The surface covered by the binder was largely helical, with a cluster of phenylalanines, several polar and charged side chains, and adjoining strands and loops. It belonged to a bacterial Activator of Hsp90 ATPase homologue 1/2-like C-terminal domain-containing protein, and the binder was a three-helix miniprotein of 68 residues. All structures and effects on binding were computed, so they are plausible estimates rather than measurements.

Target sequence: MPFDTAAHAAMVVRKVEDVTHAGQPCRAVVAARAYATDIDDLWNAITDKARIARWFAPVEGDLELGGKYQIKGNAGGTVTACEPPKGFALTWEFGGGVSWVEVELTEAGDQTQLTLKHIAPRDGKSEEFWDQFGPGAVGVGWDLSLLGLAWHLETGDSVQEQFAETTWPSSAEGRAFVGASSDGWAAASIAYGTDESAARRAATATTAFFTGVSASE

Starting binder sequence: MEYSPEERENARRLLRLFKEEFERLGATTPEERFEVILDEIGYKFGNPFSEAAARRQAELAKELLEEQ

The predicted pose of the binder on its target:
Amino acid sequence: MPFDTAAHAAMVVRKVEDVTHAGQPCRAVVAARAYATDIDDLWNAITDKARIARWFAPVEGDLELGGKYQIKGNAGGTVTACEPPKGFALTWEFGGGVSWVEVELTEAGDQTQLTLKHIAPRDGKSEEFWDQFGPGAVGVGWDLSLLGLAWHLETGDSVQEQFAETTWPSSAEGRAFVGASSDGWAAASIAYGTDESAARRAATATTAFFTGVSASE
Amino acid sequence: MEYSPEERENARRLLRLFKEEFERLGATTPEERFEVILDEIGYKFGNPFSEAAARRQAELAKELLEEQ
Repeated sequence: MPFDTAAHAAMVVRKVEDVTHAGQPCRAVVAARAYATDIDDLWNAITDKARIARWFAPVEGDLELGGKYQIKGNAGGTVTACEPPKGFALTWEFGGGVSWVEVELTEAGDQTQLTLKHIAPRDGKSEEFWDQFGPGAVGVGWDLSLLGLAWHLETGDSVQEQFAETTWPSSAEGRAFVGASSDGWAAASIAYGTDESAARRAATATTAFFTGVSASE
Repeated sequence: MEYSPEERENARRLLRLFKEEFERLGATTPEERFEVILDEIGYKFGNPFSEAAARRQAELAKELLEEQ
């Protein structure tokens, strides 16, 4: 059976909300979808280093409460909450900036729902960036990760074999996926209160960011 | 290398957006500004699968500076 990336993009429920976190005003990007597996398998897929490397990225460090983790060449941080198999929380530290990621798993019939929140501070620079890219800057990246997780769960294969990270988003199928993802985040932004034309311009900028034309042949 | 008009405009926006950071950090060369942009958009986009896209945009921003 073919792996239907458009169907997977459509499964994601997207929301933007204001939250107070770590004593300061923040904005959350929330993505949720169900996976056709049980909660223990999904928990293992998102917490076992060998599995994470197949659908997300190589990760080093200690993935237990209070542990420090490092995604190779990217964000690192500390595990601030961990309640197997229900959820975990992380600091998300990159380039001197700090944000937070929370993941919750809940049973949904014979499926398991994953809800991911990426929480970031609201400050002047963040508001300028928001104006340009909207929630899709973070949200499209997570949609791509959630697609990779679906591929891994359905096939057992790694995303590197199916979705070459540097080139797939610029392929016809990848551009369609990113476009659908960006449009979904624009809709979430509008529901949050963003002016519709501003949200659509931001979605256009974000789509261009993720789908760039490759110079290589 | 071909970049779409939207990609080129994104790169110009990033150069404008981080002008104060370039000044604060003393980043004056295209290579230094590339690194500032990459760090900033890596933080803002917050996802390792987007790293290649971030590098591509930071590289385009560097190329625009080299054209001046």

Each mutation was made in the best design so far and was carried forward only if it improved the prediction.

## Round 1: Glu51 to Ala

Glu51, in the binder's third helix, only grazed target Gly73, Asn74 and Glu165. Computationally, the binder carrying Ala here bound comparably to the starting design, and the mutation was not kept. Ala51 retained a marginal contact with target Asn74, suggesting that the glutamate had contributed little.

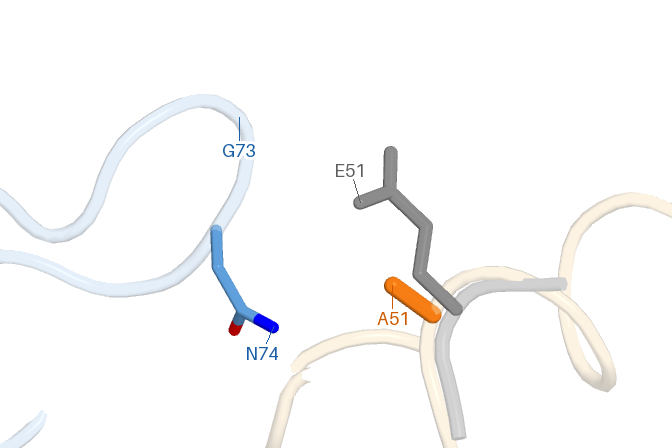
Glu51 to Ala beside target Gly73 and Asn74, with the old side chain in gray, the new one in orange and target residues in blue. Throughout, dashed lines are the polar contacts of just the one model drawn; the text goes by what most predictions agree on, which may be fewer bonds.

## Round 2: Asn10 to Tyr

Asn10, in the binder's first helix, lay against target Phe133 and Ala205 and hydrogen-bonded to the Ala205 backbone. With Tyr in its place, the predicted verdict was a loss. The variant could not be placed reliably on the target, so its contacts were unknown. The bulky ring may have been unable to fit where the small amide reached the target backbone.

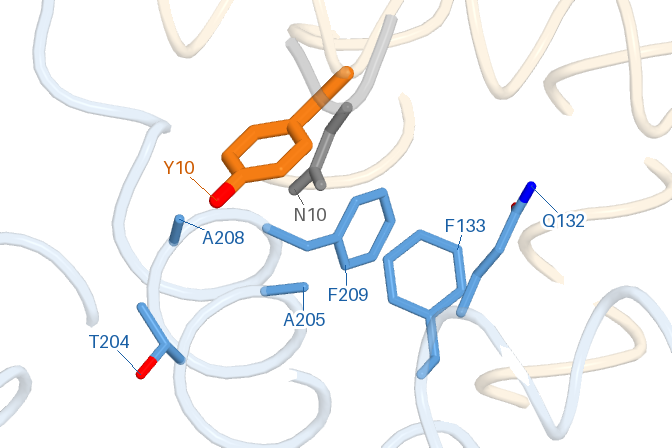
Asn10 to Tyr, with target Gln132, Phe133, Ala205 and Phe209.

## Round 3: Ile41 to Thr

Ile41, in the binder's second helix, rested on target Phe209. The Thr variant was expected to bind as avidly as the starting design and was not kept. Thr41 contacted target Phe129 instead. Binder Phe49 gained packing against target Phe163, while binder Tyr43, Pro48 and Ser50 lost theirs against target Gly97, Ala57 and Phe210, respectively. The interface apparently adjusted to the smaller, more polar residue at little net cost.

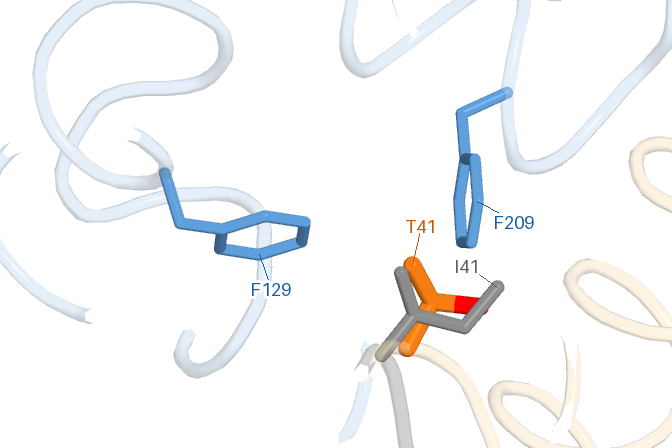
Ile41 to Thr, with target Phe129 and Phe209.

## Round 4: Glu21 to Pro

Glu21, in the binder's first helix, formed a salt bridge with target Lys125. In the calculations, the binder carrying Pro bound unfavorably compared with the starting design. No dependable binding geometry emerged. Proline both removes the charge and lacks the backbone NH used in helical hydrogen bonding, and either effect could have been responsible.

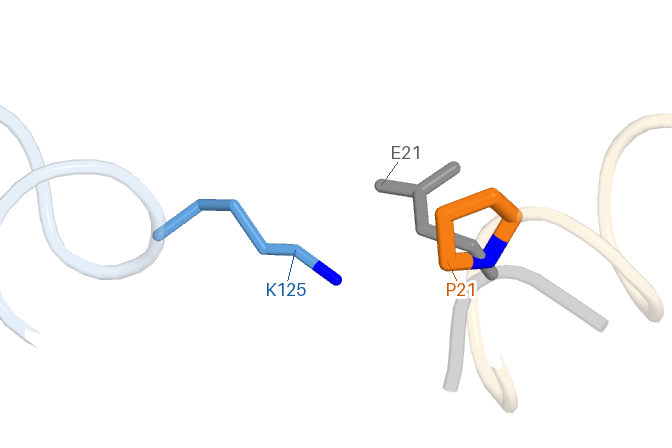
Glu21 to Pro, with target Lys125.

## Round 5: Pro48 to Leu

Pro48 began the binder's third helix and sat against target Phe56 and Ala57. Its replacement by Leu was predicted to be neutral and was not retained. Leu48 only brushed those residues and target Asn74 and Glu165, so the larger hydrophobic side chain seemed to find no pocket to fill.

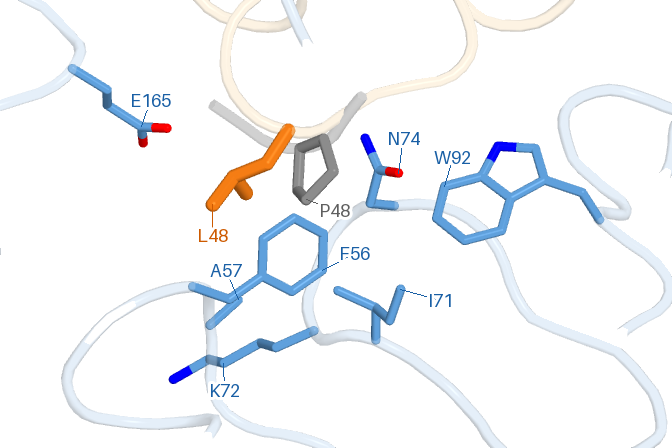
Pro48 to Leu, with target Phe56, Ala57, Asn74 and Glu165.

## Round 6: Phe45 to Lys

Phe45, in the binder's second helix, nestled among target Phe129, Phe133, Ala137, Phe209 and Phe210. With Lys there, the binder was expected to bind less avidly than the starting design, which remained the best design so far. The variant's position on the target was uncertain. A flexible, charged side chain was probably a poor substitute for an aromatic ring in such a nonpolar pocket.

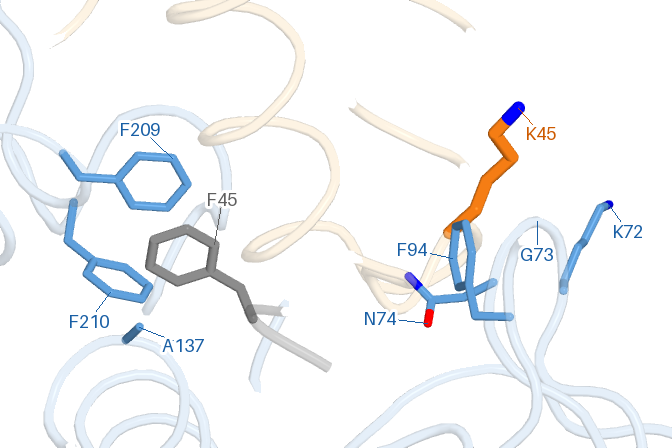
Phe45 to Lys, overlaid on the earlier design's pose, with target Phe94, Ala137, Phe209 and Phe210.

## Round 7: Lys44 to Tyr

Lys44, also in the binder's second helix, leaned on target Phe129. Computationally, the binder carrying Tyr bound far more favorably than the starting design, and it became the best design so far. Tyr44 kept the Phe129 contact and extended to target Lys125 and Ser126, while binder Glu51 gained a hydrogen bond to target Asn74. The ring likely offered a broader packing surface, and removing a positive charge near target Lys125 may also have helped.

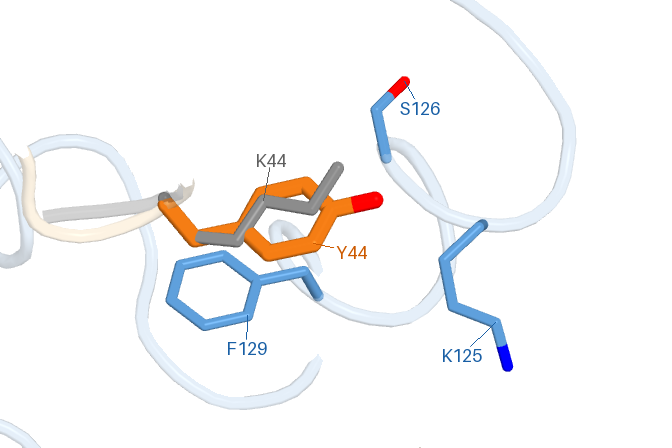
Lys44 to Tyr, with target Lys125, Ser126 and Phe129.

## Round 8: Asn10 to Asp

In the Tyr44 design, binder Asn10 still contacted target Phe133 and Ala205 and bonded to the latter's backbone. The computed verdict on Asp was a loss. Asp10 gave up those contacts and made a hydrogen bond through its own backbone to target Gln132. Binder Glu40 gained a salt bridge with target Lys125, but hydrogen bonds from binder Arg13 and Leu17 to the target disappeared. Aspartate is similar in size to asparagine, but its charged side chain cannot donate a hydrogen bond. Together with round 2, this suggested that the site favored a compact, neutral donor.

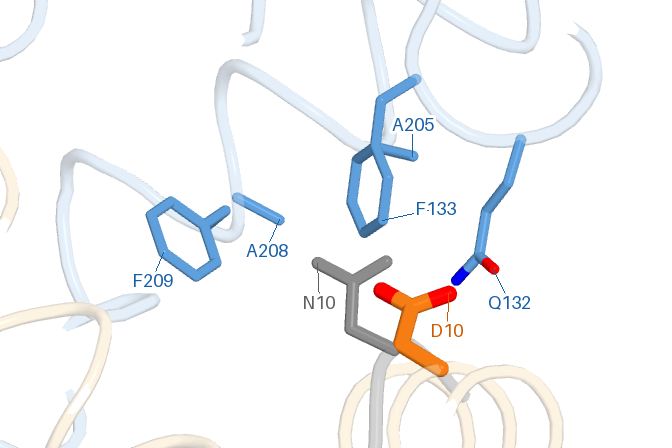
Asn10 to Asp, with target Gln132, Phe133 and Ala205.

## Round 9: Asp39 to Gln

Asp39, in the binder's second helix, made only glancing contact with target Phe94 and Gly95. The Gln variant was expected to bind as avidly as the best design so far and was set aside. The longer side chain settled against target Gly95, a contact that apparently added little.

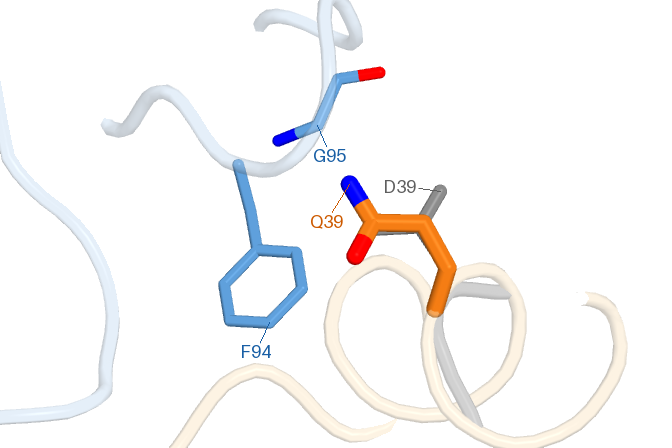
Asp39 to Gln, with target Phe94 and Gly95.

## Round 10: Tyr43 to Glu

Tyr43, in the binder's second helix, covered target Gly97 and Val98 and hydrogen-bonded to the Val98 backbone. As modelled, the binder carrying Glu bound comparably to the best design so far, and Tyr43 stayed. Glu43 kept only the Gly97 contact. Elsewhere, gains included binder Phe18 packing against target Phe129, and losses included the hydrogen bond from binder Asn47 to target Ser145. These shifts may have balanced out, or the strand contacts may have mattered little.

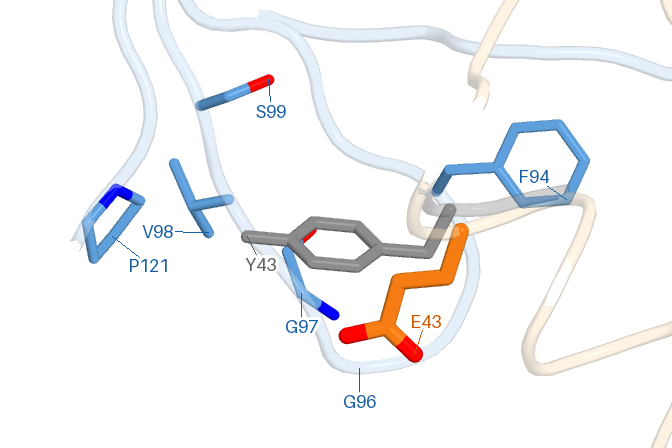
Tyr43 to Glu, with target Phe94, Gly97 and Val98.

## Round 11: Arg13 to Glu

Arg13, in the binder's first helix, lay along target Gln132 and hydrogen-bonded to it. Reversing its charge with Glu gave a neutral prediction, and the mutation was dropped. Glu13 kept the packing without the bond, while new hydrogen bonds joined binder Asn10 to target Gln132 and binder Arg56 to the backbone of target Phe209. A positive charge therefore seemed unnecessary at this position.

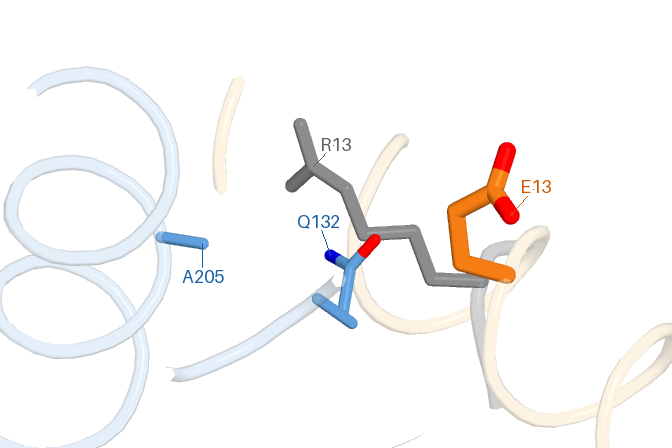
Arg13 to Glu, with target Gln132 and Ala205.

## Round 12: Glu51 to Pro

Binder Glu51 had been hydrogen-bonded to target Asn74 since round 7. The binder with Pro here was predicted to bind as avidly as the best design so far and did not replace it. Pro51 packed against target Glu165, to which the backbone of binder Ala52 now bonded, while binder Phe49 lost contact with target Phe56. As in round 1, the glutamate appeared dispensable. Proline was perhaps tolerated because it fell near the start of the helix, where it is less disruptive.

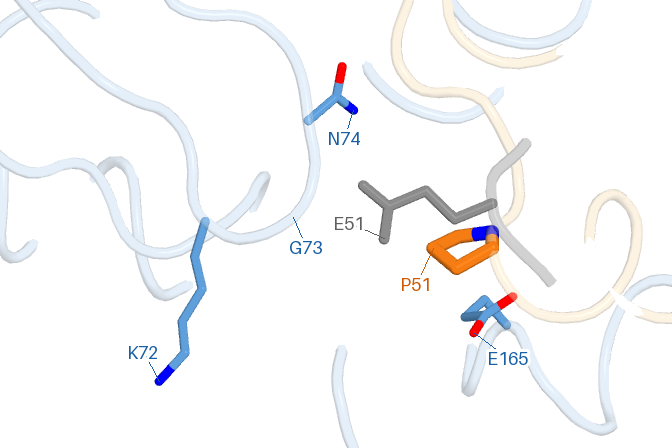
Glu51 to Pro, with target Gly73, Asn74 and Glu165.

## Round 13: Ser50 to Gly

Ser50, in the binder's third helix, abutted target Phe210. Computationally, the Gly variant compared unfavorably with the best design so far. Gly50 scarcely reached Phe210, and the bond between binder Glu51 and target Asn74 was lost. Each of these contacts had been lost without a predicted penalty before, in rounds 3 and 12, so glycine's tendency to destabilize helices may also have contributed.

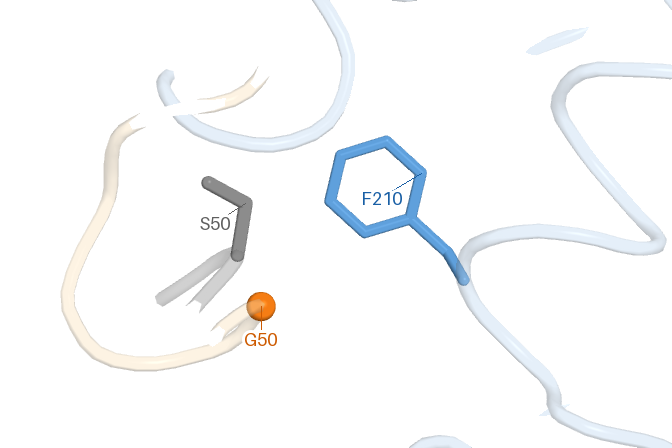
Ser50 to Gly, with target Phe210.

## Round 14: Glu6 to Trp

Glu6, early in the binder's first helix, only skimmed target Ala208 in the best design so far. The predicted verdict on Trp was a loss. Trp6 spread over target Phe133, Ala205, Ala208 and Phe209. Binder Asn10, although it gained a hydrogen bond to target Gln132, lost its packing against Phe133 and Ala205 and its bond to the Ala205 backbone. The indole appeared to displace an interaction worth more than its own, consistent with rounds 2 and 8.

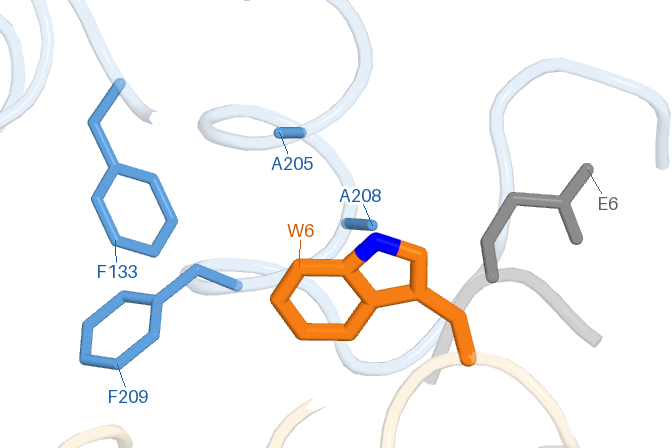
Glu6 to Trp, with target Phe133, Ala205, Ala208 and Phe209.

## Round 15: Gln57 to Met

Gln57, in the binder's third helix, lay against target Phe209. The binder with Met was expected to bind more avidly than the best design so far, and the mutation was kept. Met57 contacted the same ring, which probably suited a nonpolar thioether better than a polar amide. Elsewhere, binder Asn10 and Leu14 gained contacts with target Gln132, and binder Glu40 formed a salt bridge with target Lys125, while binder Arg13, Leu17 and Glu51 lost hydrogen bonds. The benefit may thus not have been purely local.

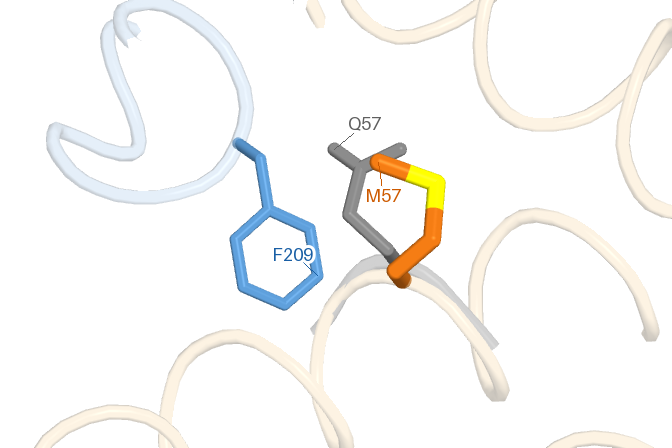
Gln57 to Met, with target Phe209.

## Final design and interface preferences

The best design overall combined Lys44 to Tyr with Gln57 to Met and was predicted to bind far better than the starting design, with a confidently modelled interface.

Final binder sequence: MEYSPEERENARRLLRLFKEEFERLGATTPEERFEVILDEIGYYFGNPFSEAAARRMAELAKELLEEQ

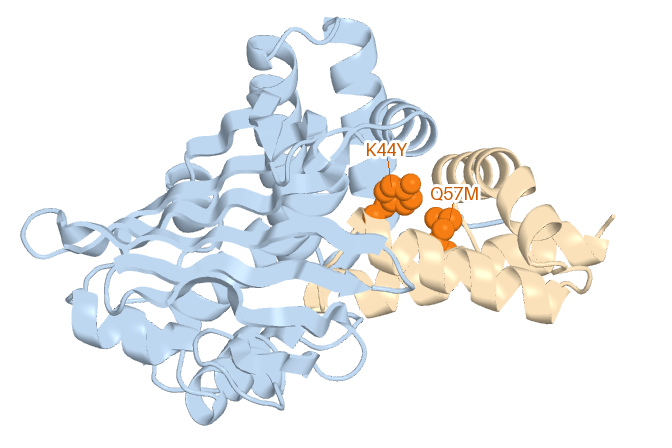
The final complex, with the target in pale blue, the binder in pale orange, and binder Tyr44 and Met57 as orange spheres.

The predictions favored nonpolar coverage of the target's phenylalanines. On the binder, this meant an aromatic Phe45 within the cluster, a Tyr44 ring spanning target Lys125, Ser126 and Phe129, and a hydrophobic Met57 on target Phe209. They also favored a small, neutral hydrogen-bond donor at binder Asn10, facing the backbone of target Ala205. Binder Ser50 beside target Phe210 and binder Glu21 opposite target Lys125 appeared worth keeping, although each was compared only with a residue that can disrupt helices.

The changes predicted to be worth avoiding were lysine at binder position 45, bulk or negative charge at 10, a large ring at 6 that competed with Asn10, proline at 21 and glycine at 50. Binder positions 13, 39, 41, 43, 48 and 51 tolerated the mutations tried but showed no predicted gain from them.